# Nanobody variants against a BrnT family toxin

The binder covers a surface of mixed hydrophobic and acidic character on a BrnT family toxin from Pseudomonadota, made up of loops, neighbouring strands and the end of a helix. All structures and outcomes here come from computational prediction and assessment of the interface, with nothing measured.

Target sequence: MNTWDEHKRVLNIQNHQIDFADCETVFDLPMISKEDTRHAYGECRMQSLCLWRGQVVFVVWVERPTGAHLISVRKAEKHEQRYYYANVTY

Starting nanobody: QLQLVESGGGLVQAGGSLRLSCTASGSTGSKGWFRQGPGKEREFVASILWSDRSTYYADSVKGRFTISRDNAKNTLYLQMNSLKSEDTAVYYCAARAKESRPYGLYHWGKGTRVTVSS

Predicted complex (target, then binder):
């Protein structure tokens, strides 16, 4: 089950027109992930290219025992979309 | 471990139809079809969400392809109508086990070849 900060949910709608509440299945199809190695956050943040509602999205999230905690979701840029399709089979 | 097996591919004339099937060895969440044409990267074709059964299609196939599922048989379908030569590809289904973690193991089928002749 995904979780989020309600303040971040409101900002994500304003900035990216994507509501975290609509993203329950954002991780369900093949995705590409990397860890953000900056330890200044206190938690390990993940950056992922996901296929959601027929489009590639860029997701920042933190893994927690209860599931993924969403920080941001936005449409992927064209170069990110190309990267996704070139690499998603691995 | 979860296994996905596609079937239903073949040779068909342009304007014809095929129905692809993907049978899973266990429960899956959202599922999708992808395809890889000759000399091209793999691309999204269609998906169906586990939560509300919403469907999504690539623009190139909207109106011609229909995704559906039969949960009792653990089977995903792709009905392909009005086929064009541009639809020639190996078609893959993809999913993960419903209970698996979101960044965990994704499963791909081995693919089924569709060839559309003019």
């Amino acid at each position: 089950m995904n979780t989020w900060d309600e303040h971040k949910r409101v900002l994500n709608i304003q900035n990216h027109q994507i509501d975290f509440a609509d993203c329950e299945t954002v991780f369900d199809l093949p995705m590409i992930s990397k860890e953000d190695t900056r330890h200044a956050y206190g938690e390990c943040r993940m950056q992922s290219l996901c296929l959601w509602r027929g489009q590639v999205v860029f997701v920042v999230w933190v893994e927690r025992p209860t599931g993924a905690h969403l920080i941001s979701v936005r449409k992927a840029e064209k170069h990110e979309q190309r990267y996704y399709y070139a690499n998603v089979t691995y | 471990q979860l296994q996905l097996v596609e079937s239903g591919g073949g040779l068909v004339q342009a304007g014809g139809s095929l129905r692809l099937s993907c049978t899973a060895s266990g429960s899956t969440g959202s599922k999708g079809w992808f395809r890889q044409g000759p000399g091209k990267e793999r691309e999204f074709v269609a998906s169906i969400l586990w939560s509300d059964r919403s469907t999504y299609y690539a623009d190139s196939v909207k109106g011609r392809f229909t995704i559906s599922r039969d949960n009792a048989k653990n089977t995903l379908y792709l009905q392909m109508n009005s086929l064009k030569s541009e639809d020639t590809a190996v078609y893959y289904c993809a999913a993960r086990a419903k209970e698996s973690r979101p960044y965990g193991l994704y499963h791909w089928g081995k693919g089924t070849r569709v060839t559309v002749s003019s």

Numbering is sequential along each chain, not an antibody scheme, and residues belong to the binder unless marked as the target's. At the start, the binding loops CDR1, CDR2 and CDR3 gather around target residues E24 to M31. CDR3 also reaches target W61 and E63, while the framework covers target L51 and Y85. Each candidate is compared with its parent, the best design so far.

1. G to A at position 29 in CDR1, with Y to L at position 56 just beyond CDR2, gives a large predicted loss. In the parent, G29 grazes target D28, and Y56 lies against target R53 with a hydrogen bond that a leucine side chain cannot make. The candidate has no reliable pose, and either mutation could be responsible.

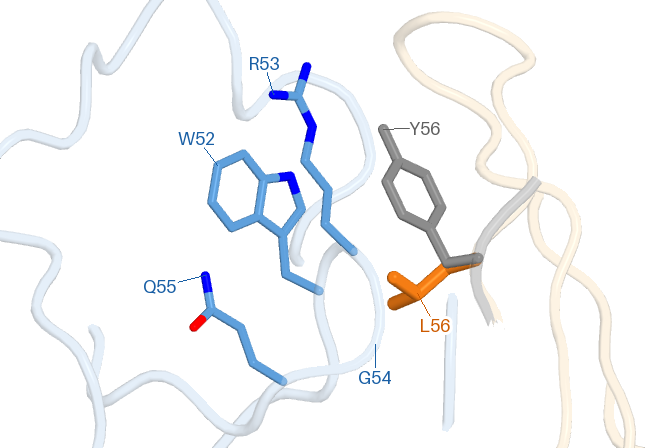
Y to L at position 56, overlaid on the parent's pose, with the old side chain gray, the new one orange and target W52, R53, G54 and Q55 blue. Each close-up shows one of several predicted models, with close polar atoms joined by dashes; the description keeps to bonds found in a majority of the models.

2. S to H at position 30 in CDR1 and R to H at position 101 in CDR3 together rank far worse. S30 hydrogen-bonds to target D28, and R101 forms a salt bridge with target E63. Histidine may be too bulky for the first role or too weakly charged for the second, but the candidate cannot be placed with confidence.

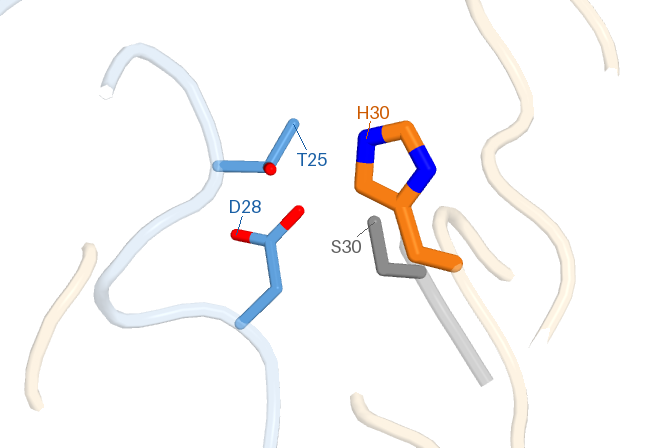
S to H at position 30, beside target T25 and D28.

3. With R to Y at position 96 in CDR3, the candidate underperforms heavily in silico. Arginine pairs with target D28 and hydrogen-bonds to the backbone of target F27. A rigid, neutral ring probably cannot follow the same path, and no dependable pose emerges.

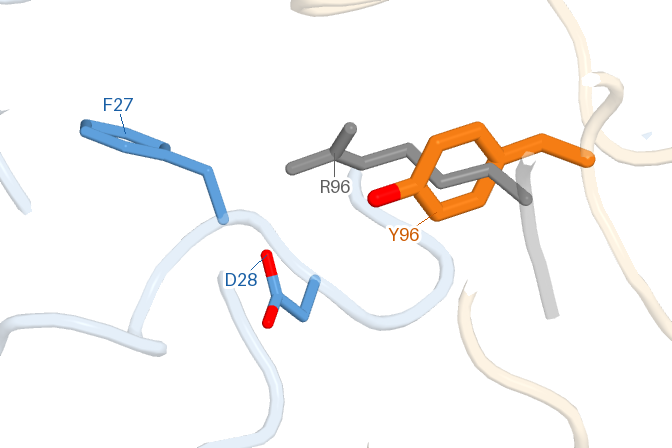
R to Y at position 96, with target F27 and D28.

4. K to M at position 31 in CDR1 brings a predicted gain and is carried forward. Both side chains only brush target L29, so the contacts do not explain the result. An uncharged residue may simply sit more comfortably near that leucine.

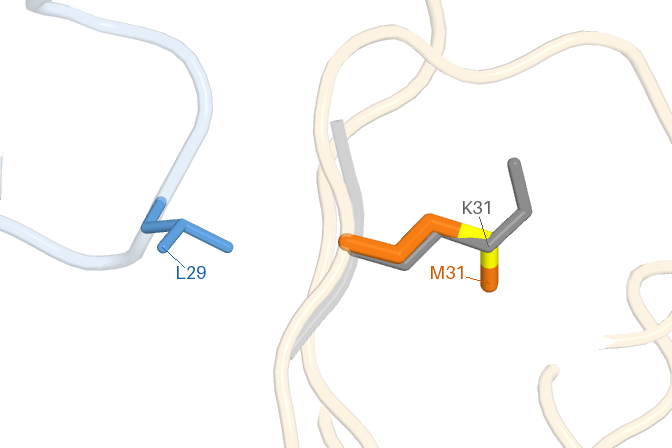
K to M at position 31, near target L29.

5. P to V at position 102 in CDR3 leaves the ranking about level, and the parent stays. Proline rests on target F27 and A68, whereas valine finds no lasting partner. Y103 picks up both target residues, which may compensate. R96 also loses its salt bridge to target D28, without an evident net cost.

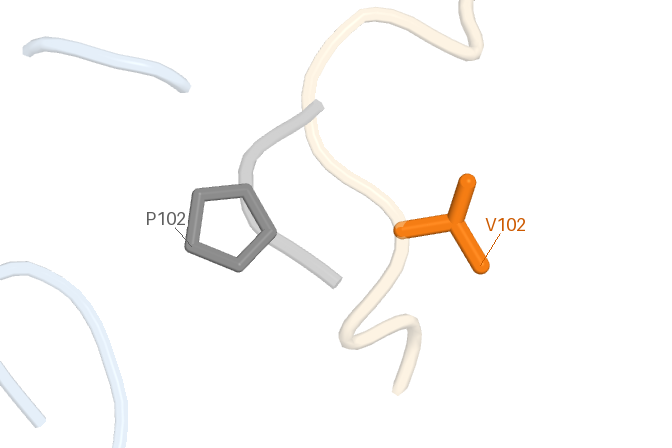
P to V at position 102, with the parent overlaid on the candidate's pose and no target residue near enough to draw.

6. Changing Y to W at position 56 ranks worse. Either ring lies against target R53, so the contacts offer no clear cause. The larger indole may fit this spot less well.

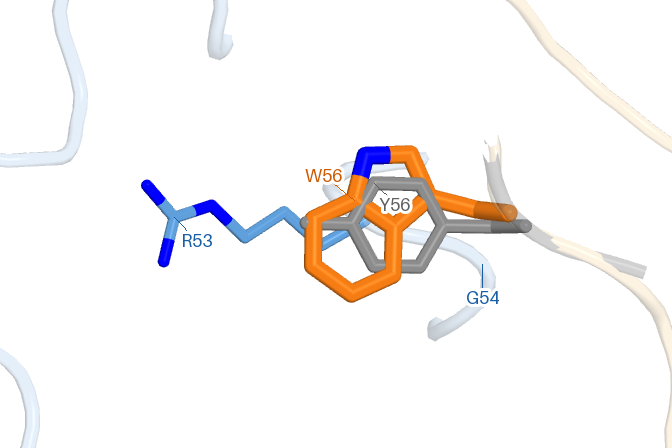
Y to W at position 56, beside target R53 and G54.

7. Two CDR3 mutations, Y to F at position 103 and Y to S at position 106, outperform the parent in silico, and both are kept. F103 retains target W61 and adds contact with target E63. Y106 spans target F27 to M31, while serine touches target P30 and hydrogen-bonds to the backbone of target M31. R96 trades its salt bridge for packing against target L29 and M31, perhaps using the vacated space, and F34 reaches target Y85. Neither mutation can be credited alone.

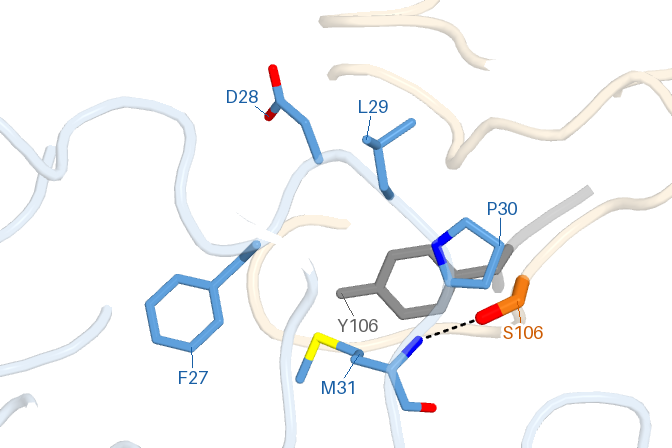
Y to S at position 106, along target F27 to M31.

8. P to G at position 102 with F to Y at position 103 produces a predicted loss. Proline's packing against target F27, W61 and A68 gives way to glancing contacts, while either ring at 103 meets target W61 and E63. R101 shifts from target F27 and D28 to a salt bridge with target E63. Glycine may loosen the loop, although the restored hydroxyl could also matter.

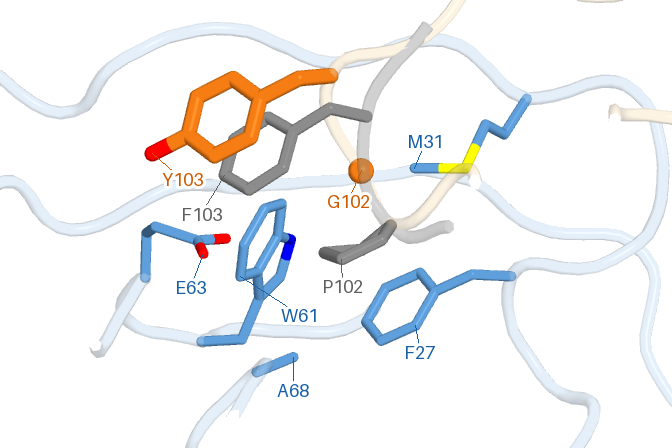
P to G at position 102 and F to Y at position 103, among target F27, M31, W61, E63 and A68.

9. The candidate carrying S to F at position 30 and S to V at position 47, at the start of CDR2, ranks far worse. Phenylalanine cannot supply serine's side-chain hydrogen bond to target D28, and S47 only skims target L29 and G54. Crowding at either site is plausible, but there is no trustworthy pose to show it.

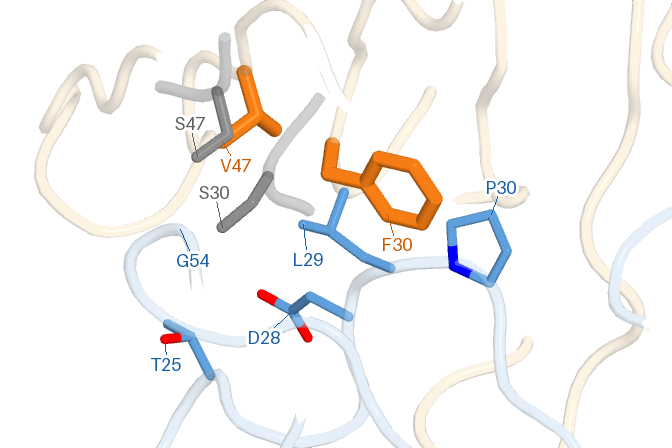
S to F at position 30 and S to V at position 47, with target T25, D28, L29, P30 and G54.

10. A large predicted loss follows P to V at position 102 combined with S to G at position 106. Valine still meets target F27 and W61, but glycine gives up the hydrogen bond to target M31 and most contact with target P30. R101 also parts from target D28. Valine's neutral showing in candidate 5 points toward glycine as the cause, though that was on a different parent.

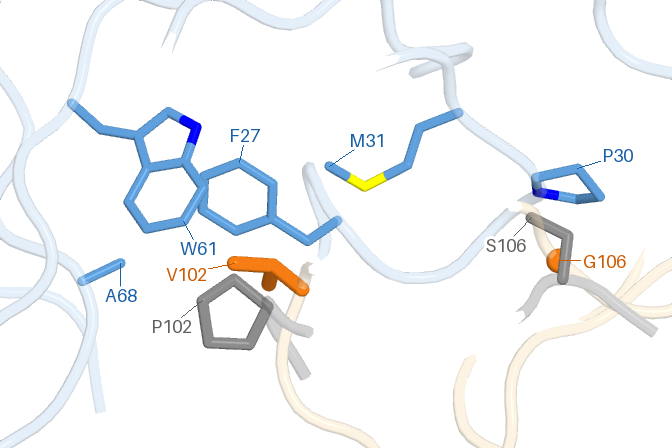
P to V at position 102 and S to G at position 106, with target F27, P30, M31, W61 and A68.

11. W to S at position 50 in CDR2, with S to H at position 106, ranks better and becomes the parent. W50 has no stable contact by this stage, whereas serine hydrogen-bonds to target D28. Histidine bonds to the backbone of target F27 and L29 and lies across target L29, P30 and M31. F103 gains target M46, while F34 and R96 shed some packing. Both mutations add polar contacts to the same loop, so either may contribute.

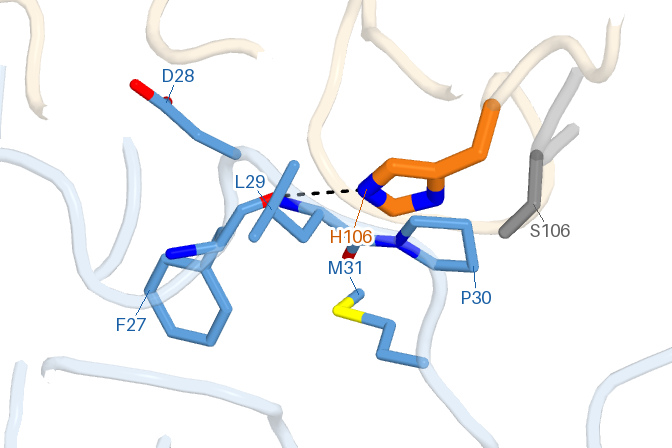
S to H at position 106, along target F27 to M31.

12. G to R at framework position 32, paired with F to Y at position 103, underperforms by a wide margin in silico. G32 sits just within reach of target L29, and F103 rests on target S33 and M46. Arginine may find no room in glycine's place, but the pose is uncertain and the two effects cannot be separated.

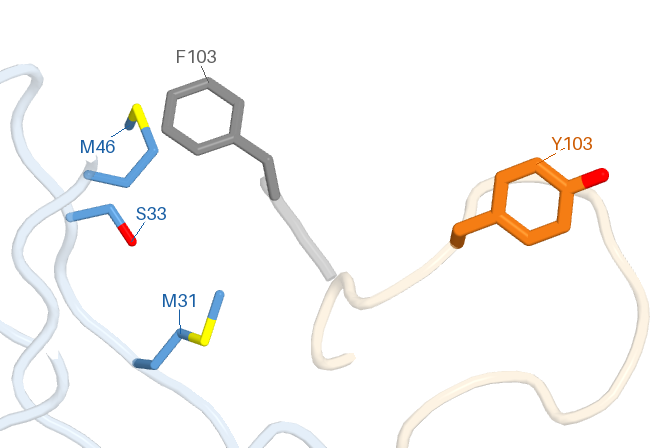
F to Y at position 103, overlaid on the parent's pose near target M31, S33 and M46.

13. S to Q at position 51 in CDR2 and P to I at position 102 make little predicted difference, and neither is kept. Glutamine reaches target E24, which serine hardly contacts. Isoleucine loses proline's hold on target F27 and W61, while F103 leaves target M46 for target F27 and A68. As in candidate 5, the neighbouring ring seems to fill in.

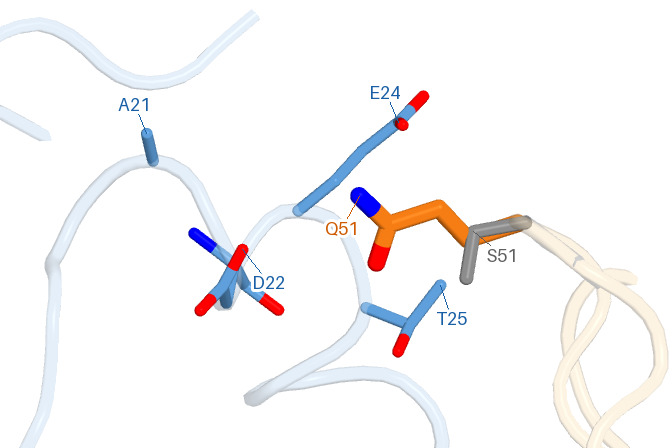
S to Q at position 51, near target A21, D22, E24 and T25.

14. R to W at position 96 ranks far worse. The mutation removes the group that bonds to target F27 and D28, and the model finds no convincing placement. Together with candidate 3, this suggests that the site suits a flexible, charged hydrogen-bond donor over an aromatic ring.

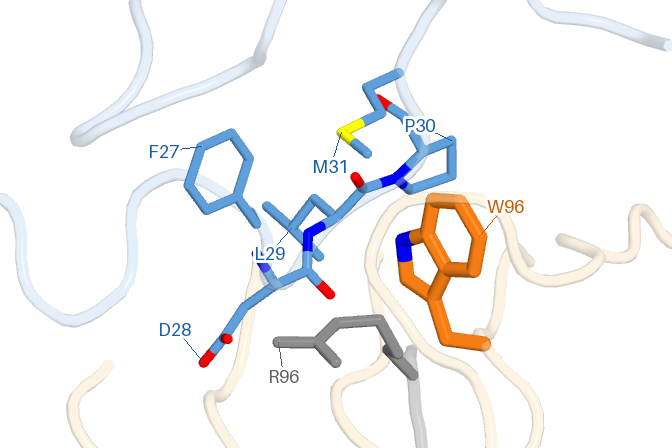
R to W at position 96, beside target F27 to M31.

15. For L to F at position 49 in CDR2, the predicted loss is large. Leucine lightly touches target T25, W52 and R53, and phenylalanine packs against them all, while F103 loses target M46. The added contact does not explain the loss, though the ring might push the binder out of its preferred seating.

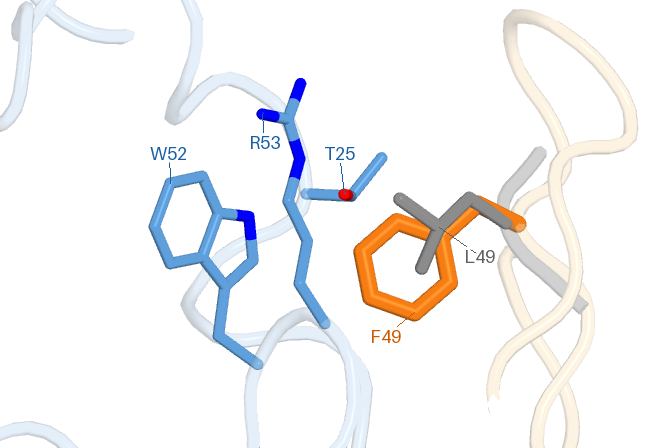
L to F at position 49, with target T25, W52 and R53.

16. S to N at position 30 plus H to S at position 106 strongly underperforms in silico. Asparagine still touches target D28 but hydrogen-bonds to target T25 instead. Serine keeps only target P30, losing histidine's backbone bonds. New packing by R96 on target L29 and W108 on target T89 apparently cannot offset the combined loss of hydrogen bonds.

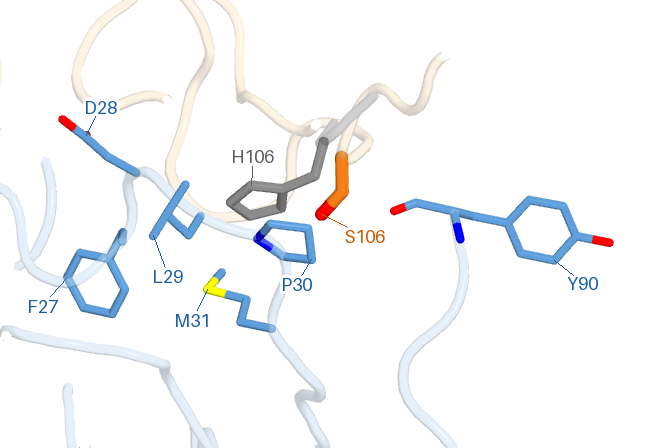
H to S at position 106, with target F27 to M31 and Y90.

17. Combining S to R at position 30 with Y to L at position 56 ranks far worse. The parent's serine bonds to target D28 and its tyrosine leans on target R53, while the candidate has no reliable pose. Arginine may be too long despite its complementary charge, but L56 also appears in candidate 1 and could account for the loss.

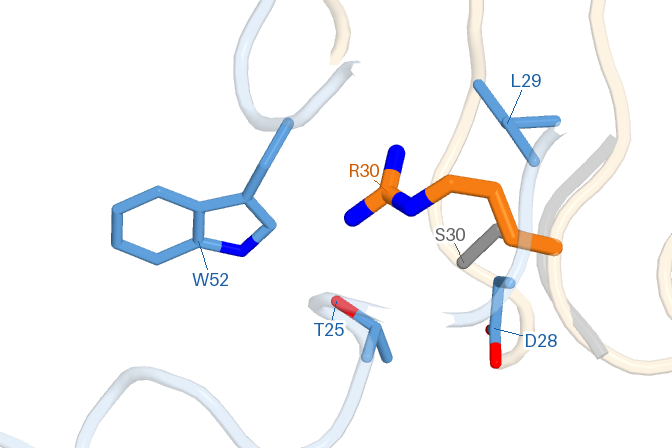
S to R at position 30, overlaid on the parent's pose near target T25, D28, L29 and W52.

18. R to V at position 101 ranks about the same, so the parent stands. The salt bridge to target E63 disappears, valine makes no persistent contact, and F103 loses target M46. That charge pair appears to contribute little, perhaps because water competes for it.

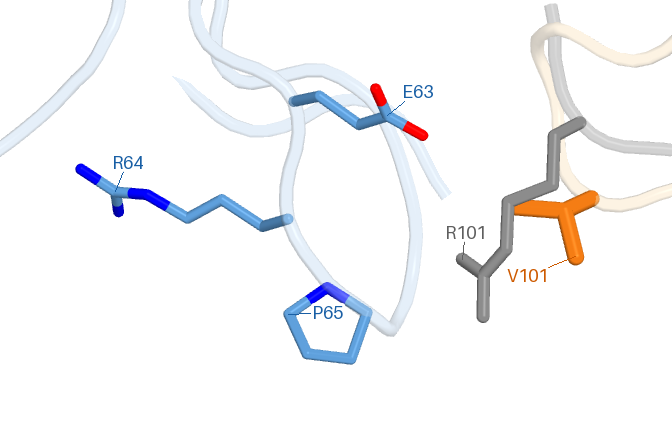
R to V at position 101, near target E63, R64 and P65.

The best design overall is candidate 11, which ranks far better than the start and has a confidently predicted interface. It carries K to M at position 31, W to S at position 50, Y to F at position 103 and Y to H at position 106.

Final sequence: QLQLVESGGGLVQAGGSLRLSCTASGSTGSMGWFRQGPGKEREFVASILSSDRSTYYADSVKGRFTISRDNAKNTLYLQMNSLKSEDTAVYYCAARAKESRPFGLHHWGKGTRVTVSS

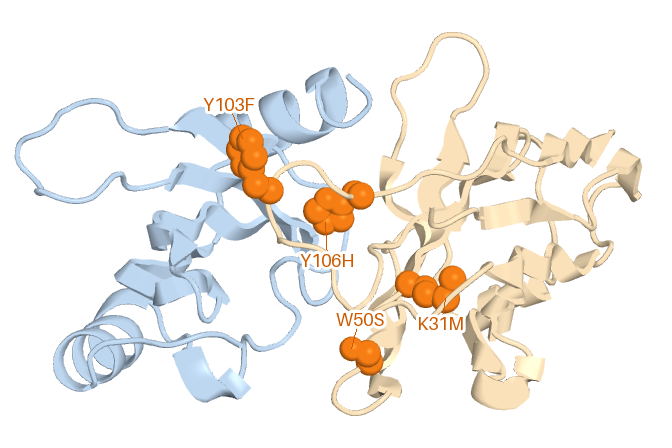
The final complex, with the target pale blue, the binder pale orange and side chains that differ from the start as orange spheres.

The predictions favor a binder that surrounds the target loop from F27 to M31 with hydrogen bonds, especially at target D28. R96 has the clearest support, since both aromatic replacements lose heavily on their own. Small hydroxyl side chains at 30 and 50, a residue at 106 that bonds to the target backbone, and phenylalanine at 103 are also favored, although that evidence comes from paired mutations. Methionine is preferred to lysine at 31, and tyrosine to tryptophan at 56. F34, F44, A94 and W108 supply hydrophobic packing around target P30, L51 and Y85, but are untested.

Position 101 tolerates valine, and 102 can accept a branched hydrophobic residue, apparently when the ring at 103 fills in. The predictions argue against aromatics at 96 and phenylalanine at 49 and, less certainly, against larger residues at 30 or 32, leucine at 56 and glycine at 102 or 106.